Client: What is the target, and where does the binder sit?

Consultant: It is a PadR-family transcriptional regulator from Actinomycetes, possibly just one domain of it. The site spans parts of two helices, the neighbouring strands and their loops.

Client: Here is the target sequence: MDERITQLRKGALELAVLALLHQAPRYGGKVVEDLTAGGLDVSTGTIYPVLTRLKKAELVQTHWEESPAGPPRKFYTLTDAGQEELRALASAWRSLSGTIEELLTPLEASRR

And here is the starting nanobody: EVQLVESGGGLVQAGGSLRLSCVASGITISGRQMAWYRQPPGNERDWVATINGGDTYYADSVKGRFTVSRDNAKNTLYLQMNSLEPEDTATYYCWDNKKIIWGQGTLVTVSS

Predicted starting complex, target first:
Amino acid sequence: MDERITQLRKGALELAVLALLHQAPRYGGKVVEDLTAGGLDVSTGTIYPVLTRLKKAELVQTHWEESPAGPPRKFYTLTDAGQEELRALASAWRSLSGTIEELLTPLEASRR
Amino acid sequence: EVQLVESGGGLVQAGGSLRLSCVASGITISGRQMAWYRQPPGNERDWVATINGGDTYYADSVKGRFTVSRDNAKNTLYLQMNSLEPEDTATYYCWDNKKIIWGQGTLVTVSS
């Protein structure tokens, strides 16, 4: 049970990060900020390992950019492989979530 | 050899409209992730809008006012900017994800 919850959460975070980078390249801190604003209460300690894993899998790549006000920042961009993986994960998520929602409908009706 | 050339900037009064163009050479823009960024005077570059395949995305500050599009036959990316505000004053840059390159920028000044 705990392994399944942990695995589902892991896949959902990877999907969310890839989806953000499909929208626009981002600095790592901006990824944390945007996921938190979207209602996922995540930390840098949670997201930076996800970004590292995605980079090792060549789904994202990084570029250093100078900052006028501070140290250089690591800018994350989506690769072609990352775009393909995003499409596959999004399709799987839509299928899985739709099935789960239908199965949960009778449960919601009996909850009182 | 790869170039992005922005044009269409200028001085406009608040409430006005401009259309920016980004002509690409050395690459074919069809289907690529491309974006508009802007750099207000003395500030970092901020994301404005992205086109990625057939999907478009906008920063909250420009949603409903700006439209990104592309003309594959002319190899040109556009940004239609309506209802301009003084806060939209910036140098606007075109960006390509695959080559990781910027254009030279085009200045937009919005006066009250």

Consultant: Numbering runs sequentially along each chain, not by an antibody scheme. None of these binders has been made or tested; all structures and binding effects are computed.

At the start, the binder's CDR1 and CDR2 gather around target Leu21, His22 and Gln23. CDR3 lies across target Pro25, His63, Thr77, Leu78 and Asp80, while framework Glu44 forms a salt bridge with target Arg73.

Client: Would N52H, in CDR2, strengthen the binder's grip?

Consultant: No, the predicted grip weakens. Binder Asn52 hydrogen-bonds to target Gln83 and to both the backbone and side chain of target His22. Histidine still touches His22 but makes none of those bonds, and new contacts elsewhere apparently cannot compensate. The starting design remains the current lead.

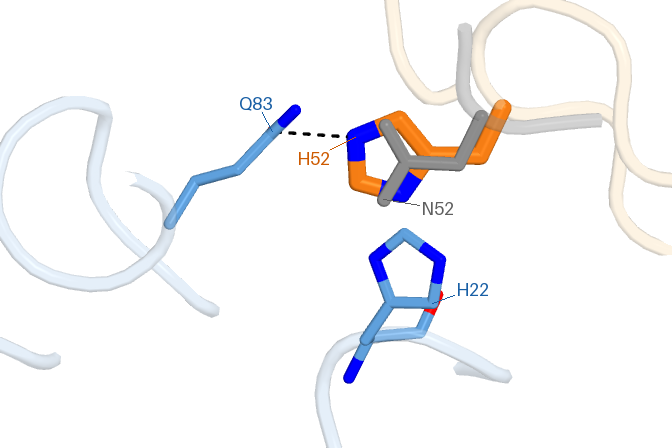
N52H beside target His22 and Gln83, with the old side chain gray, the new one orange and target residues blue. Here and below, any dashes link polar atoms that lie close in one sampled model; some don't hold up in repeat predictions, and the text doesn't count them.

Client: Do Y57F in CDR2 and I100F in CDR3 together compromise binding?

Consultant: No, they are a predicted improvement, and both carry forward. Binder Phe57 gives up tyrosine's hydrogen bond to target His22 but still rests against His22 and Gln23. Where binder Ile100 touched only target His63, phenylalanine also reaches Glu65 and Thr77, and binder Trp102 gains a bond to Glu65. Broader coverage may help, though neither mutation can be credited alone.

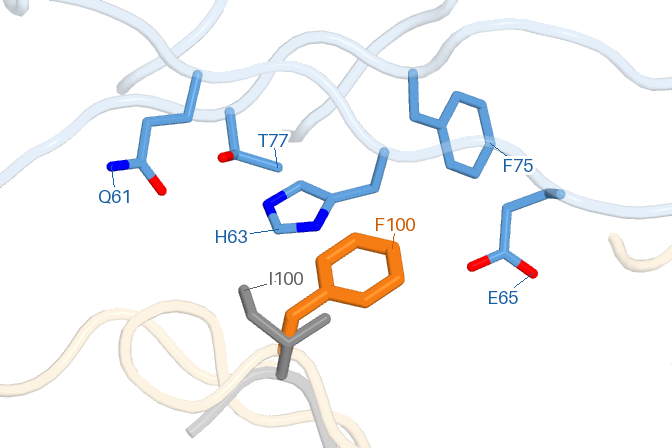
I100F near target His63, Glu65 and Thr77.

Client: Is T50I, in CDR2, likely to make the binder stickier?

Consultant: No, it is predicted to be far less sticky, with no reliable bound arrangement. Binder Thr50 sits against target Gln23 and hydrogen-bonds to its backbone. Isoleucine is bulkier and lacks the hydroxyl, so it probably spoils a close polar fit.

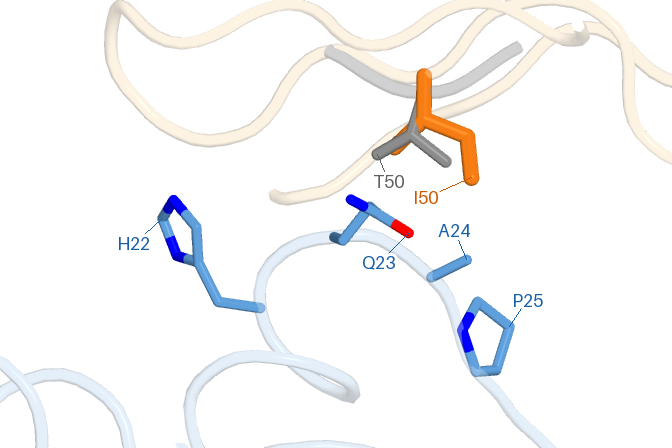
T50I near target His22, Gln23 and Ala24.

Client: Does Q33R, in CDR1, bring about stronger binding than the current lead's?

Consultant: No, modelled binding weakens sharply. Arginine keeps glutamine's bonds to the backbone of target Leu21 and His22, and adds contact with the His22 side chain. However, binder Asn52 loses its bonds to His22, and binder Thr50 no longer nestles against target Gln23. The long, charged side chain seems to disturb its neighbours.

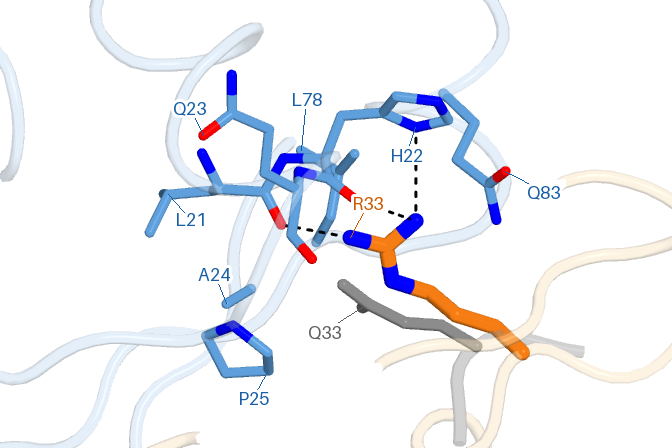
Q33R near target Leu21, His22 and Gln23.

Client: If N52T and F100R were made together, would binding suffer?

Consultant: Yes, it is predicted to suffer badly, and the binder finds no dependable placement. Threonine removes the amide that links binder position 52 to target His22 and Gln83. Arginine replaces the ring covering target His63, Glu65 and Thr77 with a flexible, charged chain. Either could be responsible.

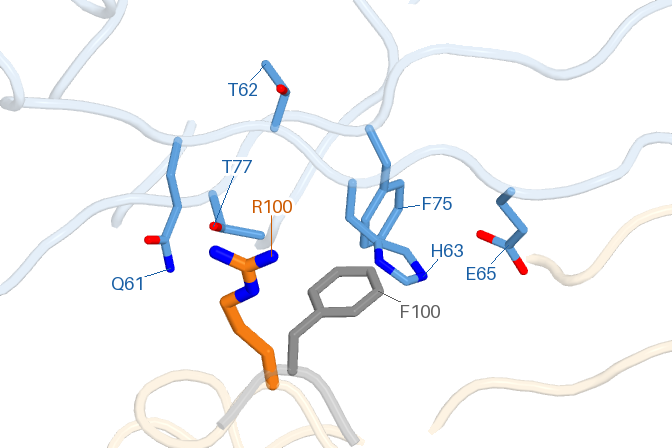
F100R near target His63, Glu65 and Thr77.

Client: Would the F57K variant bind better or worse than the current lead?

Consultant: Far worse, by prediction, with no trustworthy complex to inspect. Binder Phe57 lays a flat ring against target His22 and Gln23. Lysine offers no such surface and brings a charge, which suggests that the ring matters.

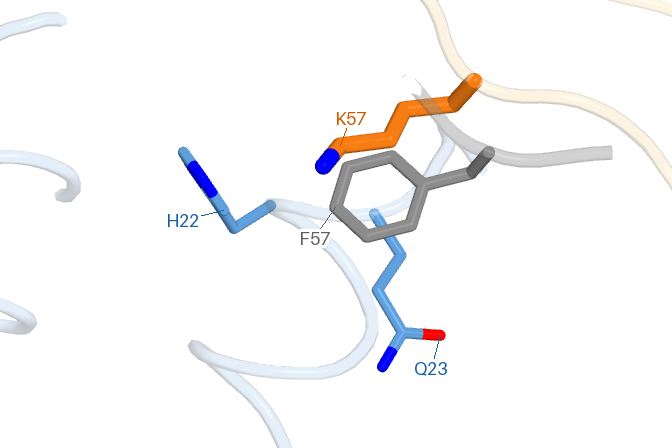
F57K beside target His22 and Gln23.

Client: Would D55F in CDR2, with F100K, strengthen the grip?

Consultant: No, the computed grip is much weaker, and the docking is uncertain. In the current lead, binder Asp55 hydrogen-bonds to target His22, which phenylalanine's side chain cannot do. Lysine also removes the ring lying over target His63. The two effects cannot be separated.

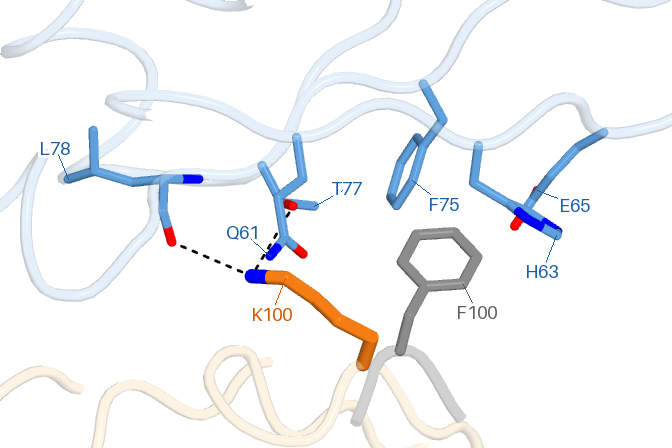
F100K near target His63, Glu65 and Thr77.

Client: Does N52S, with K98R in CDR3, compromise binding?

Consultant: Yes, the pair is predicted to compromise it. Binder Ser52 keeps the bonds to target His22 but loses the one to Gln83, while binder Arg98 preserves lysine's salt bridge to target Asp80. Serine's shorter reach is a plausible cause, although arginine may contribute.

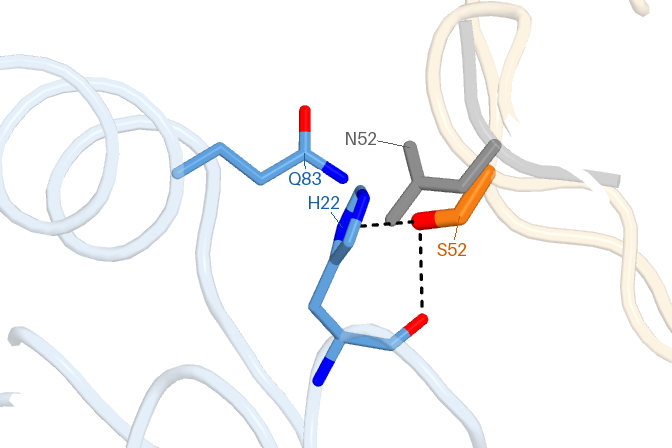
N52S beside target His22 and Gln83.

Client: Is Q33Y likely to make the binder stickier?

Consultant: Yes, it is predicted to be stickier, and this design becomes the current lead. Binder Gln33 bonded to the backbone of target Leu21 and His22. Tyrosine bonds to the backbone of Leu21 and Ala24, and its ring settles against His22, Ala24 and Pro25. It seems to add a snug surface without the disruption that arginine caused.

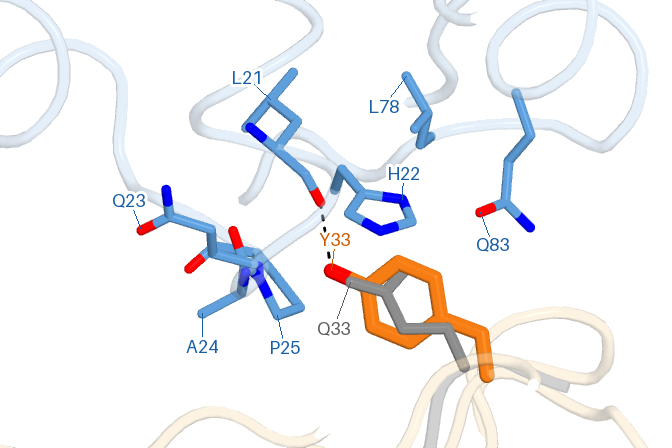
Q33Y among target Leu21, His22, Ala24 and Pro25.

Client: Do D55F and K98Y bring about stronger binding?

Consultant: No, predicted binding weakens. Binder Phe55 touches target His22 but gives up aspartate's hydrogen bond, and binder Asn52 loses its hold on that histidine's side chain. Binder Tyr98 forfeits the salt bridge to target Asp80 and makes no lasting contact. Both polar losses could matter.

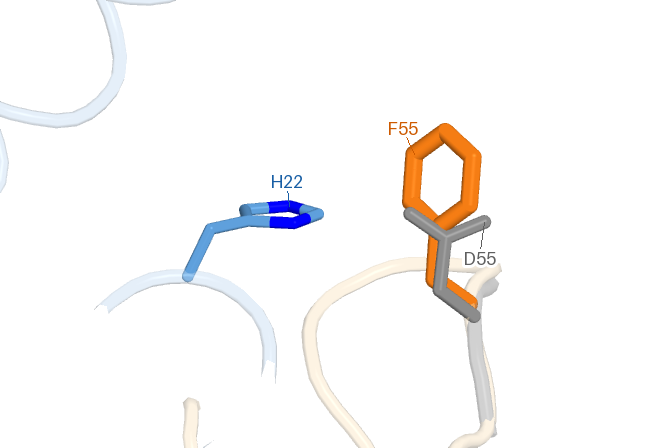
D55F beside target His22.

Client: If D55S and F100G were made, would binding suffer?

Consultant: Yes, it is expected to suffer. Binder Ser55 loses the bond to target His22, and Gly100 has no side chain to cover target His63 and Phe75, as the ring does in the current lead. Binder Trp95 shifts from target Pro25 to His63, but the rearrangement apparently cannot replace what is lost.

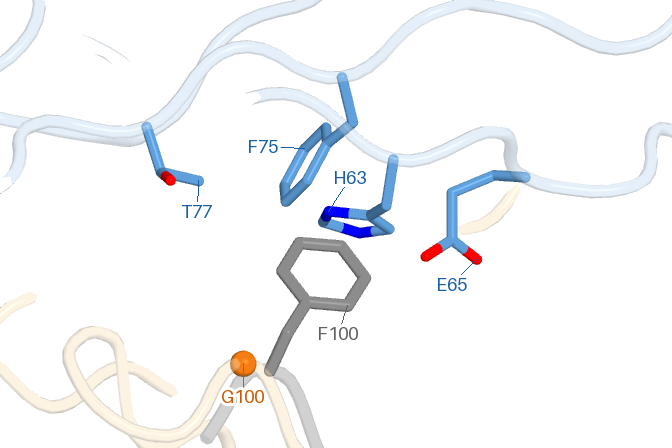
F100G near target His63 and Phe75.

Client: Would a design with F57D and F100Y bind better or worse?

Consultant: Much worse, in the predictions. Binder Tyr100 extends its contacts to target Thr77 and Glu65, hydrogen-bonding to the latter. But binder Asp57 leaves target His22 and only grazes Gln23, while the salt bridge from binder Glu44 to target Arg73 disappears. Losing the ring at 57 is the likelier cause, given F57K.

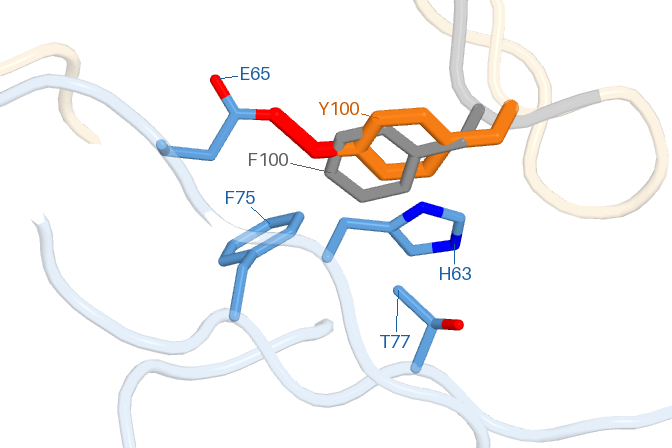
F100Y near target His63, Glu65, Phe75 and Thr77.

Client: Would F57I with F100L strengthen the grip?

Consultant: No, the modelled grip weakens greatly. Binder Ile57 touches target Gln23 but no longer His22. Binder Leu100 keeps target His63 and trades Phe75 for Gln61. Hydrophobic character alone seems insufficient at 57, though the second mutation clouds that reading.

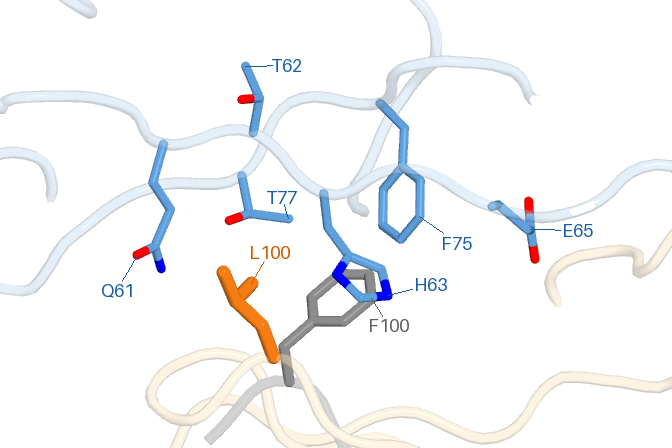
F100L near target Gln61, His63 and Phe75.

Client: Does N97R, in CDR3, compromise binding?

Consultant: Yes, severely, according to the prediction. Binder Asn97 hydrogen-bonds to target Thr77 and the backbone of Leu78. Arginine keeps the backbone bond and gains a salt bridge to target Asp80, but loses the Thr77 bond. Binder Asn52 also loses its bond to the backbone of target His22. The larger side chain may nudge the binder out of position.

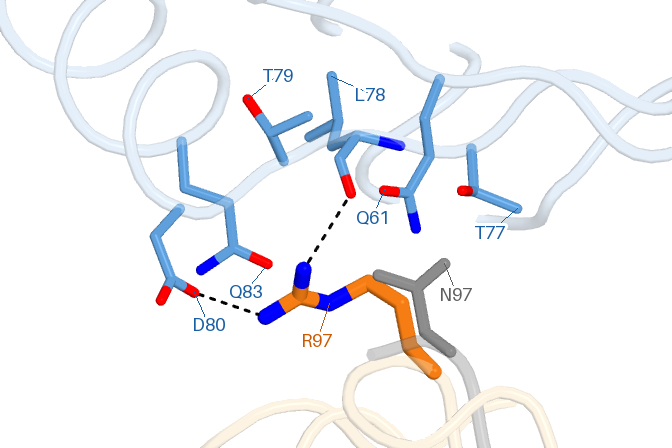
N97R near target Thr77, Leu78 and Asp80.

Client: Are F57Y and F100N together likely to make the binder stickier?

Consultant: Yes, the prediction is a stickier binder, so both enter the current lead. Binder Tyr57 keeps the ring against target His22 and Gln23 and restores the hydrogen bond to His22. Binder Asn100 gives up target Phe75 but stays against His63 and hydrogen-bonds to it. Polar partners may suit both histidines, though the credit cannot be divided.

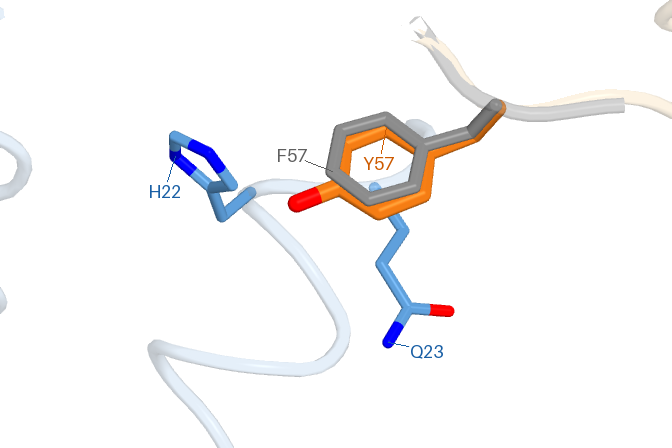
F57Y beside target His22 and Gln23.

Client: Does G31N, in CDR1, bring about stronger binding?

Consultant: No, computed binding roughly matches the current lead, which keeps its glycine. Neither residue at binder position 31 makes a persistent contact with the target, so the added amide probably has nothing to engage.

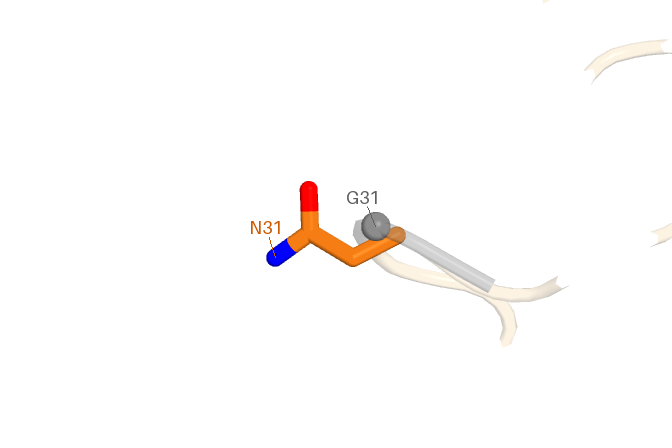
G31N, with no target residue close enough to be drawn.

Client: If K98Y alone were made, would binding suffer?

Consultant: Yes, predicted binding suffers. Binder Lys98 lies against target Asp80 and forms a salt bridge with it. Tyrosine keeps the contact but lacks the charge, suggesting that the charge is what counts. This mutation could also explain some of the earlier decline alongside D55F.

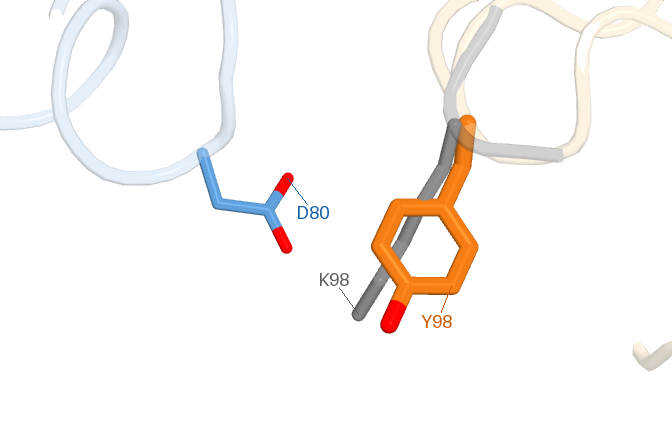
K98Y beside target Asp80.

Client: Which design is best overall?

Consultant: The one from F57Y and F100N, which also carries Q33Y. Position 57 is back to tyrosine, so it differs from the start only by Q33Y and I100N. It is predicted to bind far better than the start, with a confidently modelled interface.

Its sequence is: EVQLVESGGGLVQAGGSLRLSCVASGITISGRYMAWYRQPPGNERDWVATINGGDTYYADSVKGRFTVSRDNAKNTLYLQMNSLEPEDTATYYCWDNKKNIWGQGTLVTVSS

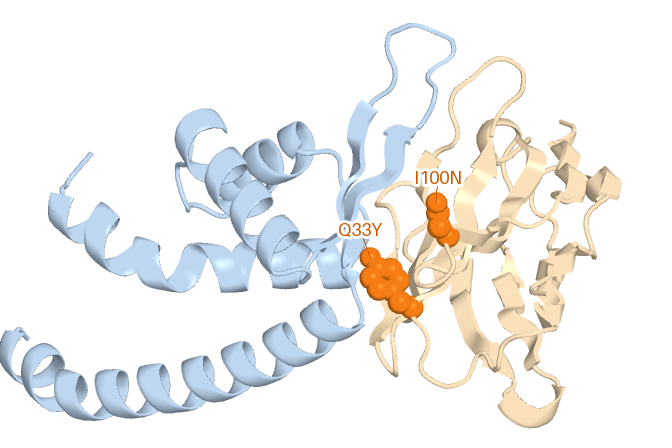
The final complex, with the target pale blue, the binder pale orange and the side chains changed by Q33Y and I100N as orange spheres.

Client: So what does this target want from a binder?

Consultant: The predictions favor a close fit around target Leu21 to Pro25, centred on His22. On the binder, that means tyrosine at 33 for backbone bonds and ring contact, a small hydroxyl-bearing threonine at 50, asparagine at 52 to bridge target His22 and Gln83, and an aromatic ring at 57. Binder Asp55 adds another bond to His22, though its value is never isolated.

In CDR3, they favor asparagine at 97 for target Thr77 and Leu78, and a positive charge at 98 for target Asp80. Binder position 100 faces target His63, and both phenylalanine and asparagine appear there in improved designs, always with a second mutation. Binder Glu44, Trp47 and Trp95 supply further contacts but are never varied.

They disfavor arginine at binder positions 33 and 97, isoleucine at 50, and losing the amide at 52, the ring at 57 or the charge at 98. Above all, they argue against adding a contact at the cost of the hydrogen bonds around target His22.